Engineer: The target is the minor capsid protein, with this sequence: MIINDLQETIVRNINQQIKAGFFSYNKQPVYIKFLDKDDELGFVPNPGSHVVEQDYAGVQLKQFNYAFTIRTTHRAEAKNRLFEISQYLQTLNETHDLKSENGTWHFDHLEVPSEPAEILEDLKGTVTYSMDVAVFIYTNKGVL

The starting design is a 63-residue minibinder: MSRRERRREAIEDRYFDLFVDLQDRMFRAYFRASGEDQEAILEAYRAQTDELHARKREALERA

The predicted pose of the binder on its target:
């Protein structure tokens, strides 16, 4: 069984842009796992990933669901960081500059279905902002 | 840009690369391992990340 490298490929792609100075509001890495530290932006799986279509040769179009999350007391900054990443990610629908290192999948498109939103406020006034992303890739038979 | 600002920028740049490298190594180890080994890898990753944050804070204070 081959495990796809989609999650880390997305994070690496974004981090390369951050490193290159592309972003105004994103100057720190995006992390693959939520580290439960304030002001760190994480990229994590969401439920609901599934096969959307299969062609006659057994090639599958799959949807993978993720979220960007950040825990912060600085609402406006968090919103700006997530919005900036959303705008960049949506350019990938035109450029297709997202490629598997091991050749196990091909990028089709992605969707950012809603604007960044506050999903939780704790008792100390710290908020969690979140932004969902749905990523659609083609895989060959036997790729998970 | 001031000398202090240049030193702080260099520190940010160095630690950016250290965090990304640690994350890449953790990811490779995590997805090749099974069950209990995966949990140990995450625990080590969290501890190593905390250490890098502490080292970065110290470096910025000295800049």
């Amino acid at each position: 069984m081959i495990i796809n490298d989609l999650q880390e490929t997305i994070v690496r792609n974004i981090n390369q842009q951050i490193k290159a100075g592309f972003f105004s509001y994103n100057k720190q890495p995006v992390y693959i796992k939520f580290l439960d530290k304030d002001d760190e932006l994480g990229f994590v799986p969401n439920p609901g990933s599934h096969v959307v279509e299969q062609d006659y040769a057994g090639v599958q179009l799959k949807q993978f669901n993720y979220a960007f999350t950040i825990r912060t007391t600085h609402r406006a900054e968090a919103k700006n960081r997530l919005f900036e990443i959303s705008q960049y990610l949506q350019t990938l629908n035109e450029t297709h500059d997202l490629k598997s290192e091991n050749g196990t999948w091909h990028f089709d498109h992605l969707e950012v279905p809603s604007e960044p939103a506050e999903i939780l406020e704790d008792l100390k006034g710290t908020v969690t902002y979140s932004m969902d992303v749905a990523v659609f890739i083609y895989t060959n038979k036997g790729v998970l | 840009m001031s000398r202090r600002e240049r030193r702080r920028e260099a520190i940010e740049d160095r630690y950016f690369d250290l965090f990304v490298d640690l994350q890449d190594r953790m990811f490779r180890a995590y997805f090749r391992a099974s069950g209990e080994d995966q949990e140990a890898i995450l625990e080590a990753y969290r501890a190593q990340t905390d250490e890098l944050h502490a080292r970065k804070r110290e470096a910025l204070e000295r800049a």

Analyst: All structures and binding effects here are computed predictions, not experimental measurements.

Engineer: What happens with E12Q/F16A/D17Y/M26Y in the binder's first helix?

Analyst: The predicted effect is strongly negative, and the variant has no reliable pose. In the starting design, F16 nestles against target N15, I18, K19, Q28 and P29, while E12 hydrogen-bonds to target Q28 and D17 pairs with target K19. Losing the ring and that charge pair could both hurt.

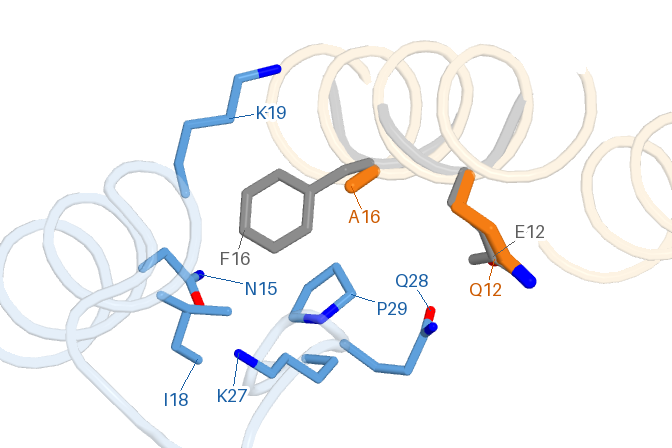
F16A and E12Q overlaid on the earlier pose near target I18, K19, Q28 and P29, with old side chains gray, new ones orange and target residues blue. Dashes in these pictures mark polar contacts in a single prediction; the text goes by what most predictions agree on, which may be fewer bonds.

Engineer: And Y45E/R57Q, in the second helix?

Analyst: That is predicted to be deleterious. Y45 only grazes target Y31, E45 finds no lasting partner, and position 57 has none either way. Binder D13 also loses a backbone hydrogen bond to target K19, so the cost may be indirect.

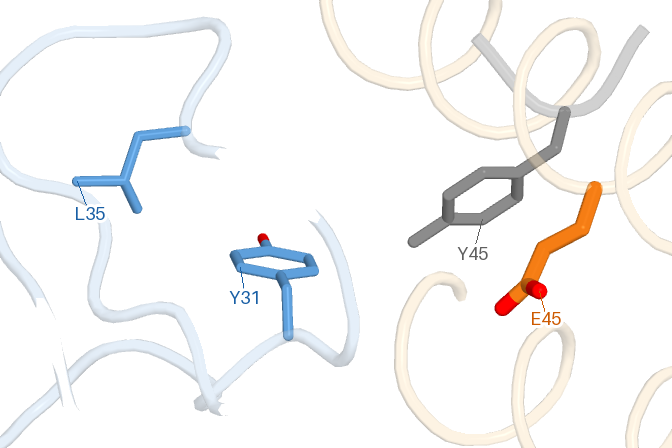
Y45E beside target Y31 and L35.

Engineer: How does E12N/F31I fare?

Analyst: It is predicted to be neutral. The shorter N12 gives up the hydrogen bond to target Q28, suggesting that bond is dispensable. Binder I31 brushes target I3, as the phenylalanine does. The starting design remains the reference.

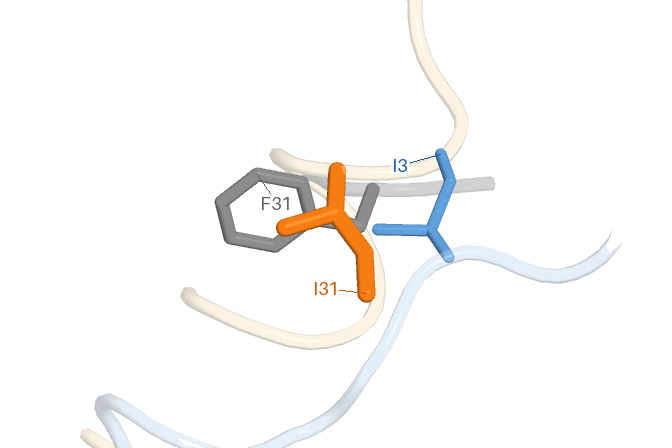
F31I near target I3.

Engineer: What about F16Y/F31L/L42Q/H53S?

Analyst: The effect is predicted to be strongly negative, leaving no dependable pose. Tyrosine adds a hydroxyl that the site around F16 may not accommodate. However, L42's packing on target K33 and H53's contacts with target K37 and E40 are also at stake.

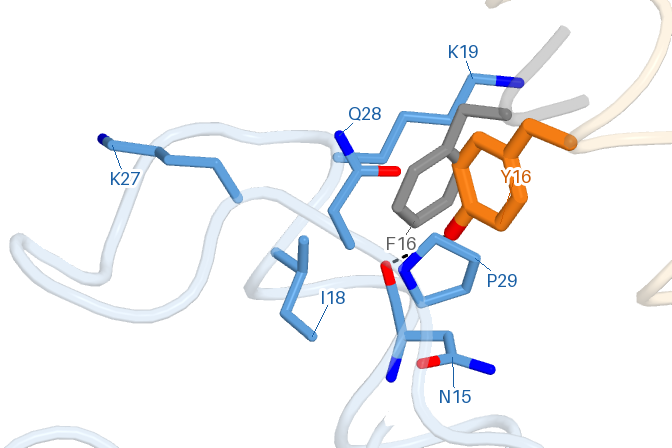
F16Y among target N15, I18, K19, Q28 and P29.

Engineer: Suppose we take F19L/Q23N/D24E/Y45E.

Analyst: This is predicted to be beneficial and becomes the reference. The pose shifts, with position 19 moving from target Y31 to P29. N23 retains the hydrogen bond to target I32's backbone, and E24 the salt bridge to target R12. E45 now pairs with target K33, though near the like-charged D36. Binder R28 gains a salt bridge to target E8, while E12 and D13 lose their polar links. No single change can take the credit.

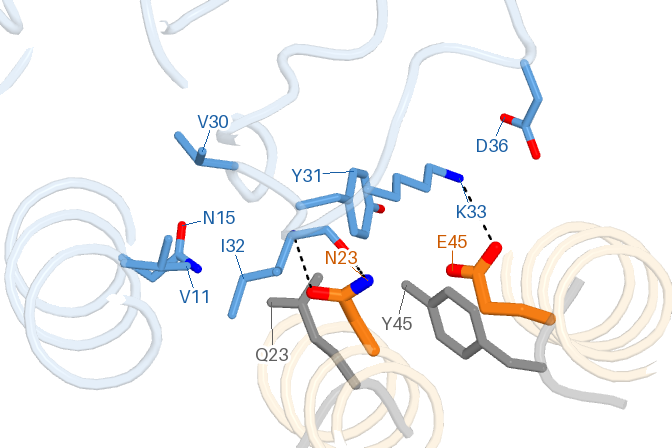
Q23N and Y45E near target Y31, I32, K33 and D36.

Engineer: From there, what does F16D/R46K do?

Analyst: It is predicted to be strongly deleterious, and no credible pose emerges. Aspartate puts a charge where the ring lies against target I18 and P29, which is probably costly. Lysine keeps R46's charge but may not reproduce its salt bridges to target D36 and E40.

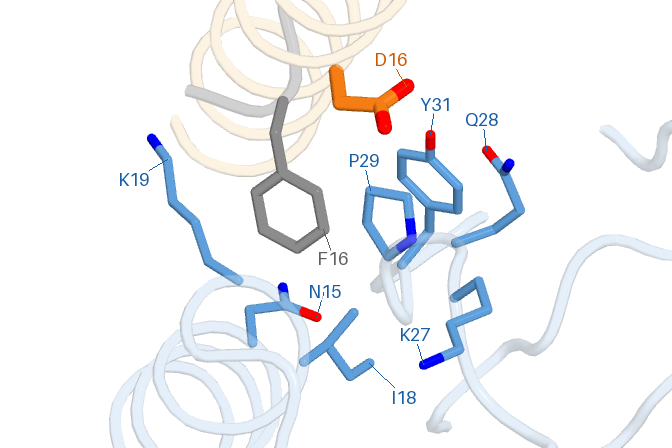
F16D amid target N15, I18, K19, Q28 and P29.

Engineer: And M26K/F31L?

Analyst: The predicted effect is positive, so both changes join the reference. Position 26 has no stable target contact before or after, and L31 only skims target I3. Binder E45 loses both its salt bridge to target K33 and its unfavorable closeness to D36. These contacts don't clearly explain the gain.

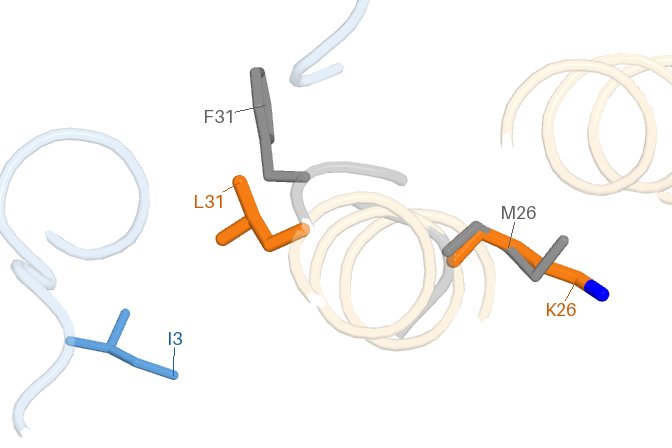
F31L and M26K, with target I3.

Engineer: What comes of L19W/F27D?

Analyst: A strongly negative effect is predicted, with no trustworthy pose. L19 rests on target P29, where tryptophan may be too bulky. F27 covers target Q7 and I32, and aspartate would replace that nonpolar cover with a charge.

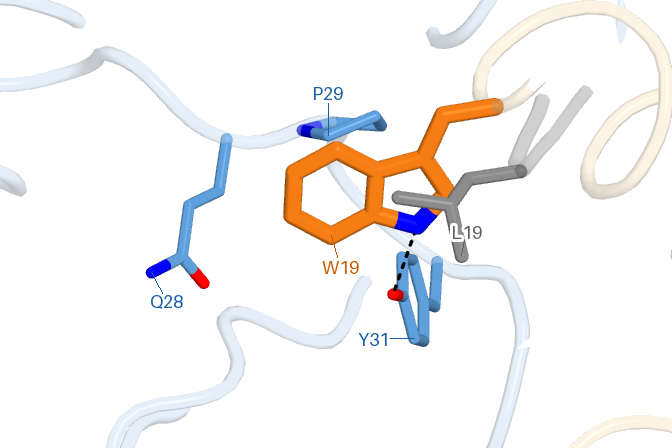
L19W near target Q28, P29 and Y31.

Engineer: How about D17L/L19I/F27Y/E45L?

Analyst: This variant is predicted to be strongly deleterious, and its placement is unresolved. Leucine cannot keep D17's salt bridge to target K19. The changes at 19 and 27 are conservative, and E45 has only a glancing contact with target K33, so the lost charge pair is a plausible cause.

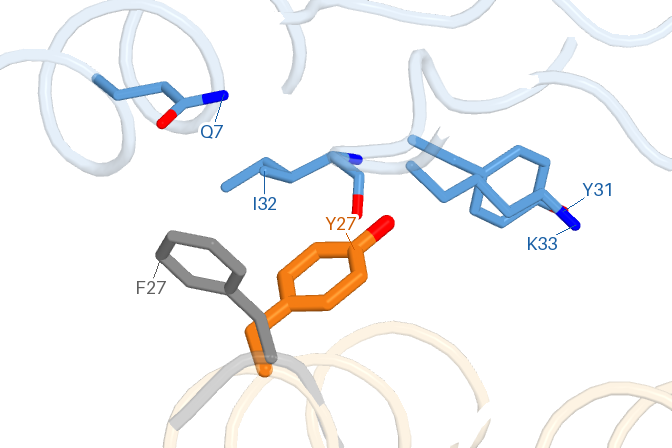
F27Y overlaid on the earlier pose near target Q7, Y31, I32 and K33.

Engineer: And just L19I/F27Y?

Analyst: Together they are predicted to be neutral, so the reference stands. I19 leans on target Y31 instead of P29. Y27 still covers target I32 and Q7, adding a hydrogen bond to Q7 and contact with E8. Since this pair is tolerated, the previous loss probably involves D17L, E45L or both.

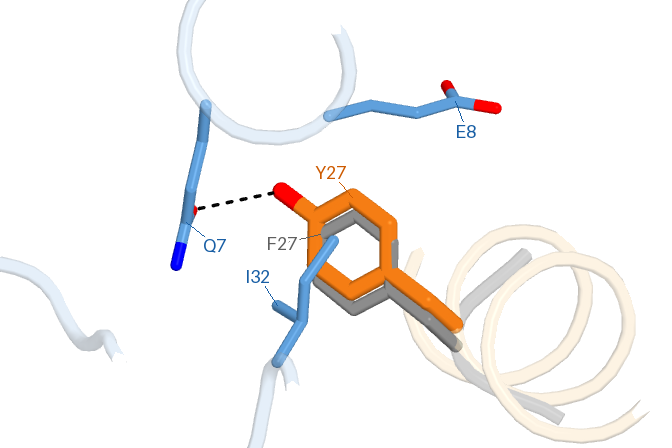
F27Y beside target Q7, E8 and I32.

Engineer: What is the outcome for D17E/V20A/E24Q/E45T?

Analyst: Its predicted effect is strongly negative, without a convincing pose. Alanine offers less than V20 to target N15 and P29, glutamine cannot form E24's salt bridge to target R12, and E17 alters the reach toward target K19. Several modest losses may add up.

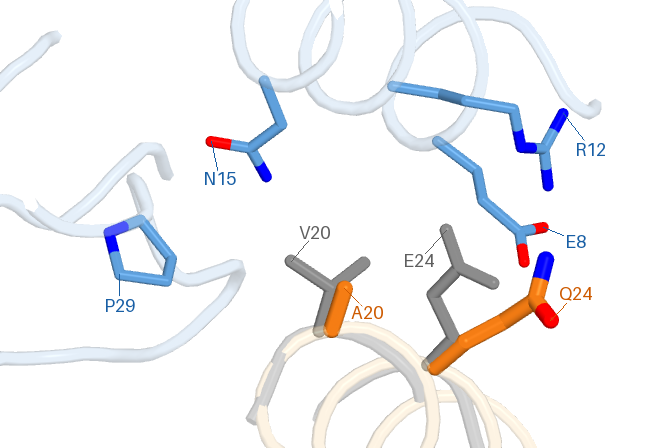
V20A and E24Q overlaid on the earlier pose near target E8, R12, N15 and P29.

Engineer: What does E43R/A44E do?

Analyst: It is predicted to be beneficial, and both changes are carried forward. Neither of these second-helix positions makes steady contact with the target, before or after. An effect on the helix or on surface charge is possible, but the contacts offer no explanation.

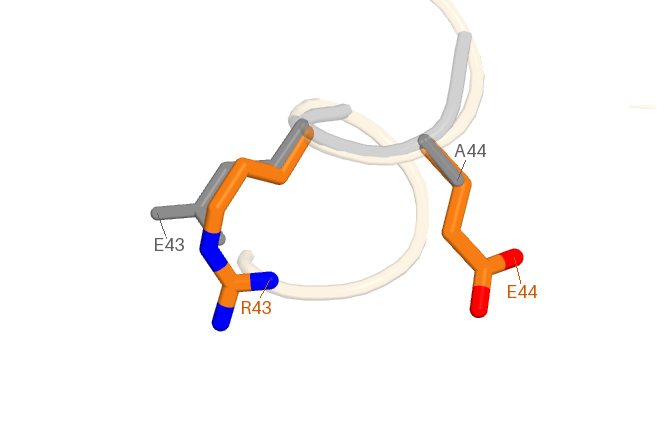
E43R and A44E, with no target residue close enough to draw.

Engineer: And R46N/H53L?

Analyst: Here the predicted effect is negative. N46 hydrogen-bonds to target K33 and D36 but lacks arginine's salt bridges to D36 and E40. Those may be worth more than the relief from sitting near target K33 and K37, both positive. Leucine also drops H53's faint contacts with target Q28, Y31 and E40.

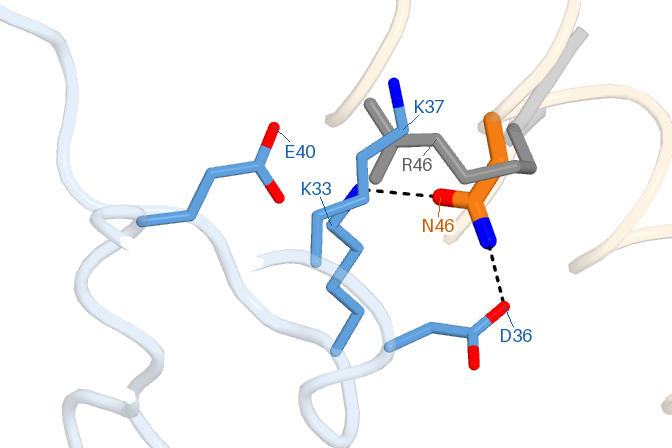
R46N near target K33, D36, K37 and E40.

Engineer: What about F16L/R46Y?

Analyst: The pair is predicted to be strongly deleterious, yielding no reliable pose. Leucine stays hydrophobic but lacks the flat face that F16 presents to target I18 and P29. Tyrosine removes R46's charge beside target D36 and E40. Either could matter.

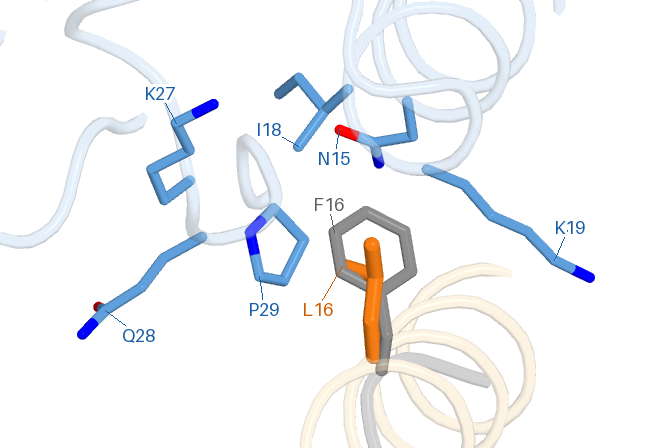
F16L among target N15, I18, K19, Q28 and P29.

Engineer: How does D13Y/F16H/V20Y/F27Y turn out?

Analyst: The predicted effect is strongly negative, and the pose is indeterminate. Histidine is smaller and more polar than F16. Tyrosines may crowd the spots where V20 meets target N15 and P29 and where D13 meets target K19. F27Y, tolerated earlier alongside L19I, is a less likely cause.

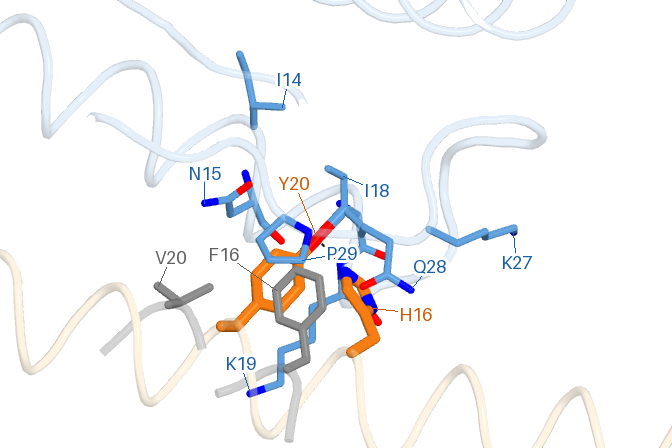
F16H and V20Y near target N15, I18, K19 and P29.

Engineer: And T49K/D50H?

Analyst: That is predicted to be deleterious. K49 turns slight contacts into packing on target Y31 and salt bridges to D36 and E40. But histidine forfeits D50's salt bridge to target K37, and binder L19 comes away from target P29. The new charge pairs apparently don't compensate.

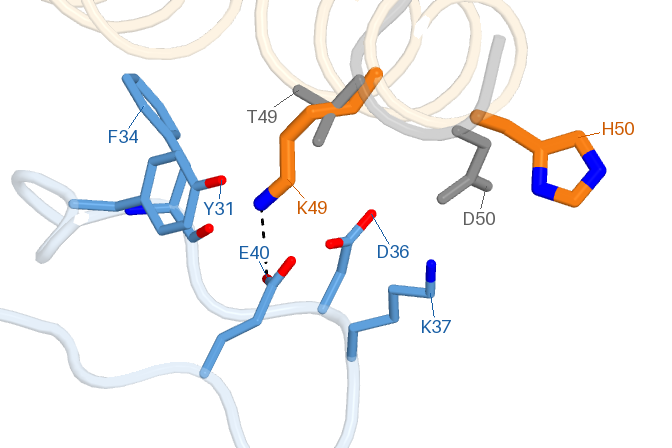
T49K and D50H near target Y31, D36, K37 and E40.

Engineer: Which design is best overall?

Analyst: The one carrying F19L/Q23N/D24E/M26K/F31L/E43R/A44E/Y45E, predicted to be far better than the start, with a confidently modelled interface: MSRRERRREAIEDRYFDLLVDLNERKFRAYLRASGEDQEAILREERAQTDELHARKREALERA

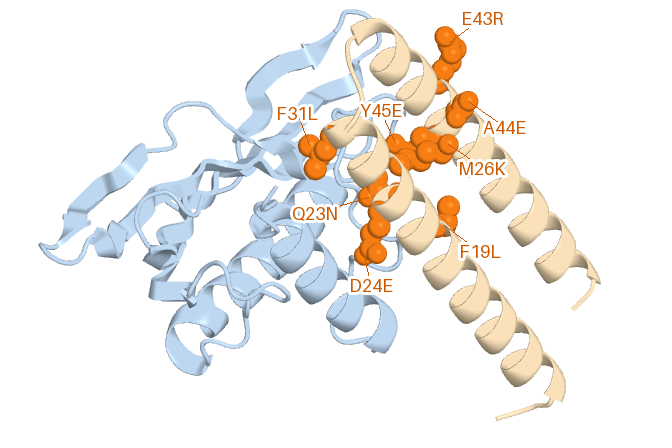
The final complex, with the target pale blue, the binder pale orange and side chains differing from the start as orange spheres.

Engineer: What does this target want from a binder?

Analyst: The predictions favor a nonpolar strip along the first helix, with F16 against target I18, P29 and their neighbors, compact L19 and V20 at target P29, and an aromatic residue at 27 over target I32. Every variant replacing F16 loses its pose, though each carries other changes too. Beside this strip, N23 hydrogen-bonds to the target backbone at I32.

They also favor matched charges around the strip. Acidic binder residues at 17, 24 and 50 meet target K19, R12 and K37, while arginines at 28 and 46 meet target E8 and the D36 and E40 pair. The predictions argue against combinations that put charge into the strip, add much bulk at 19 or 20, or give up those salt bridges, even for new contacts nearby.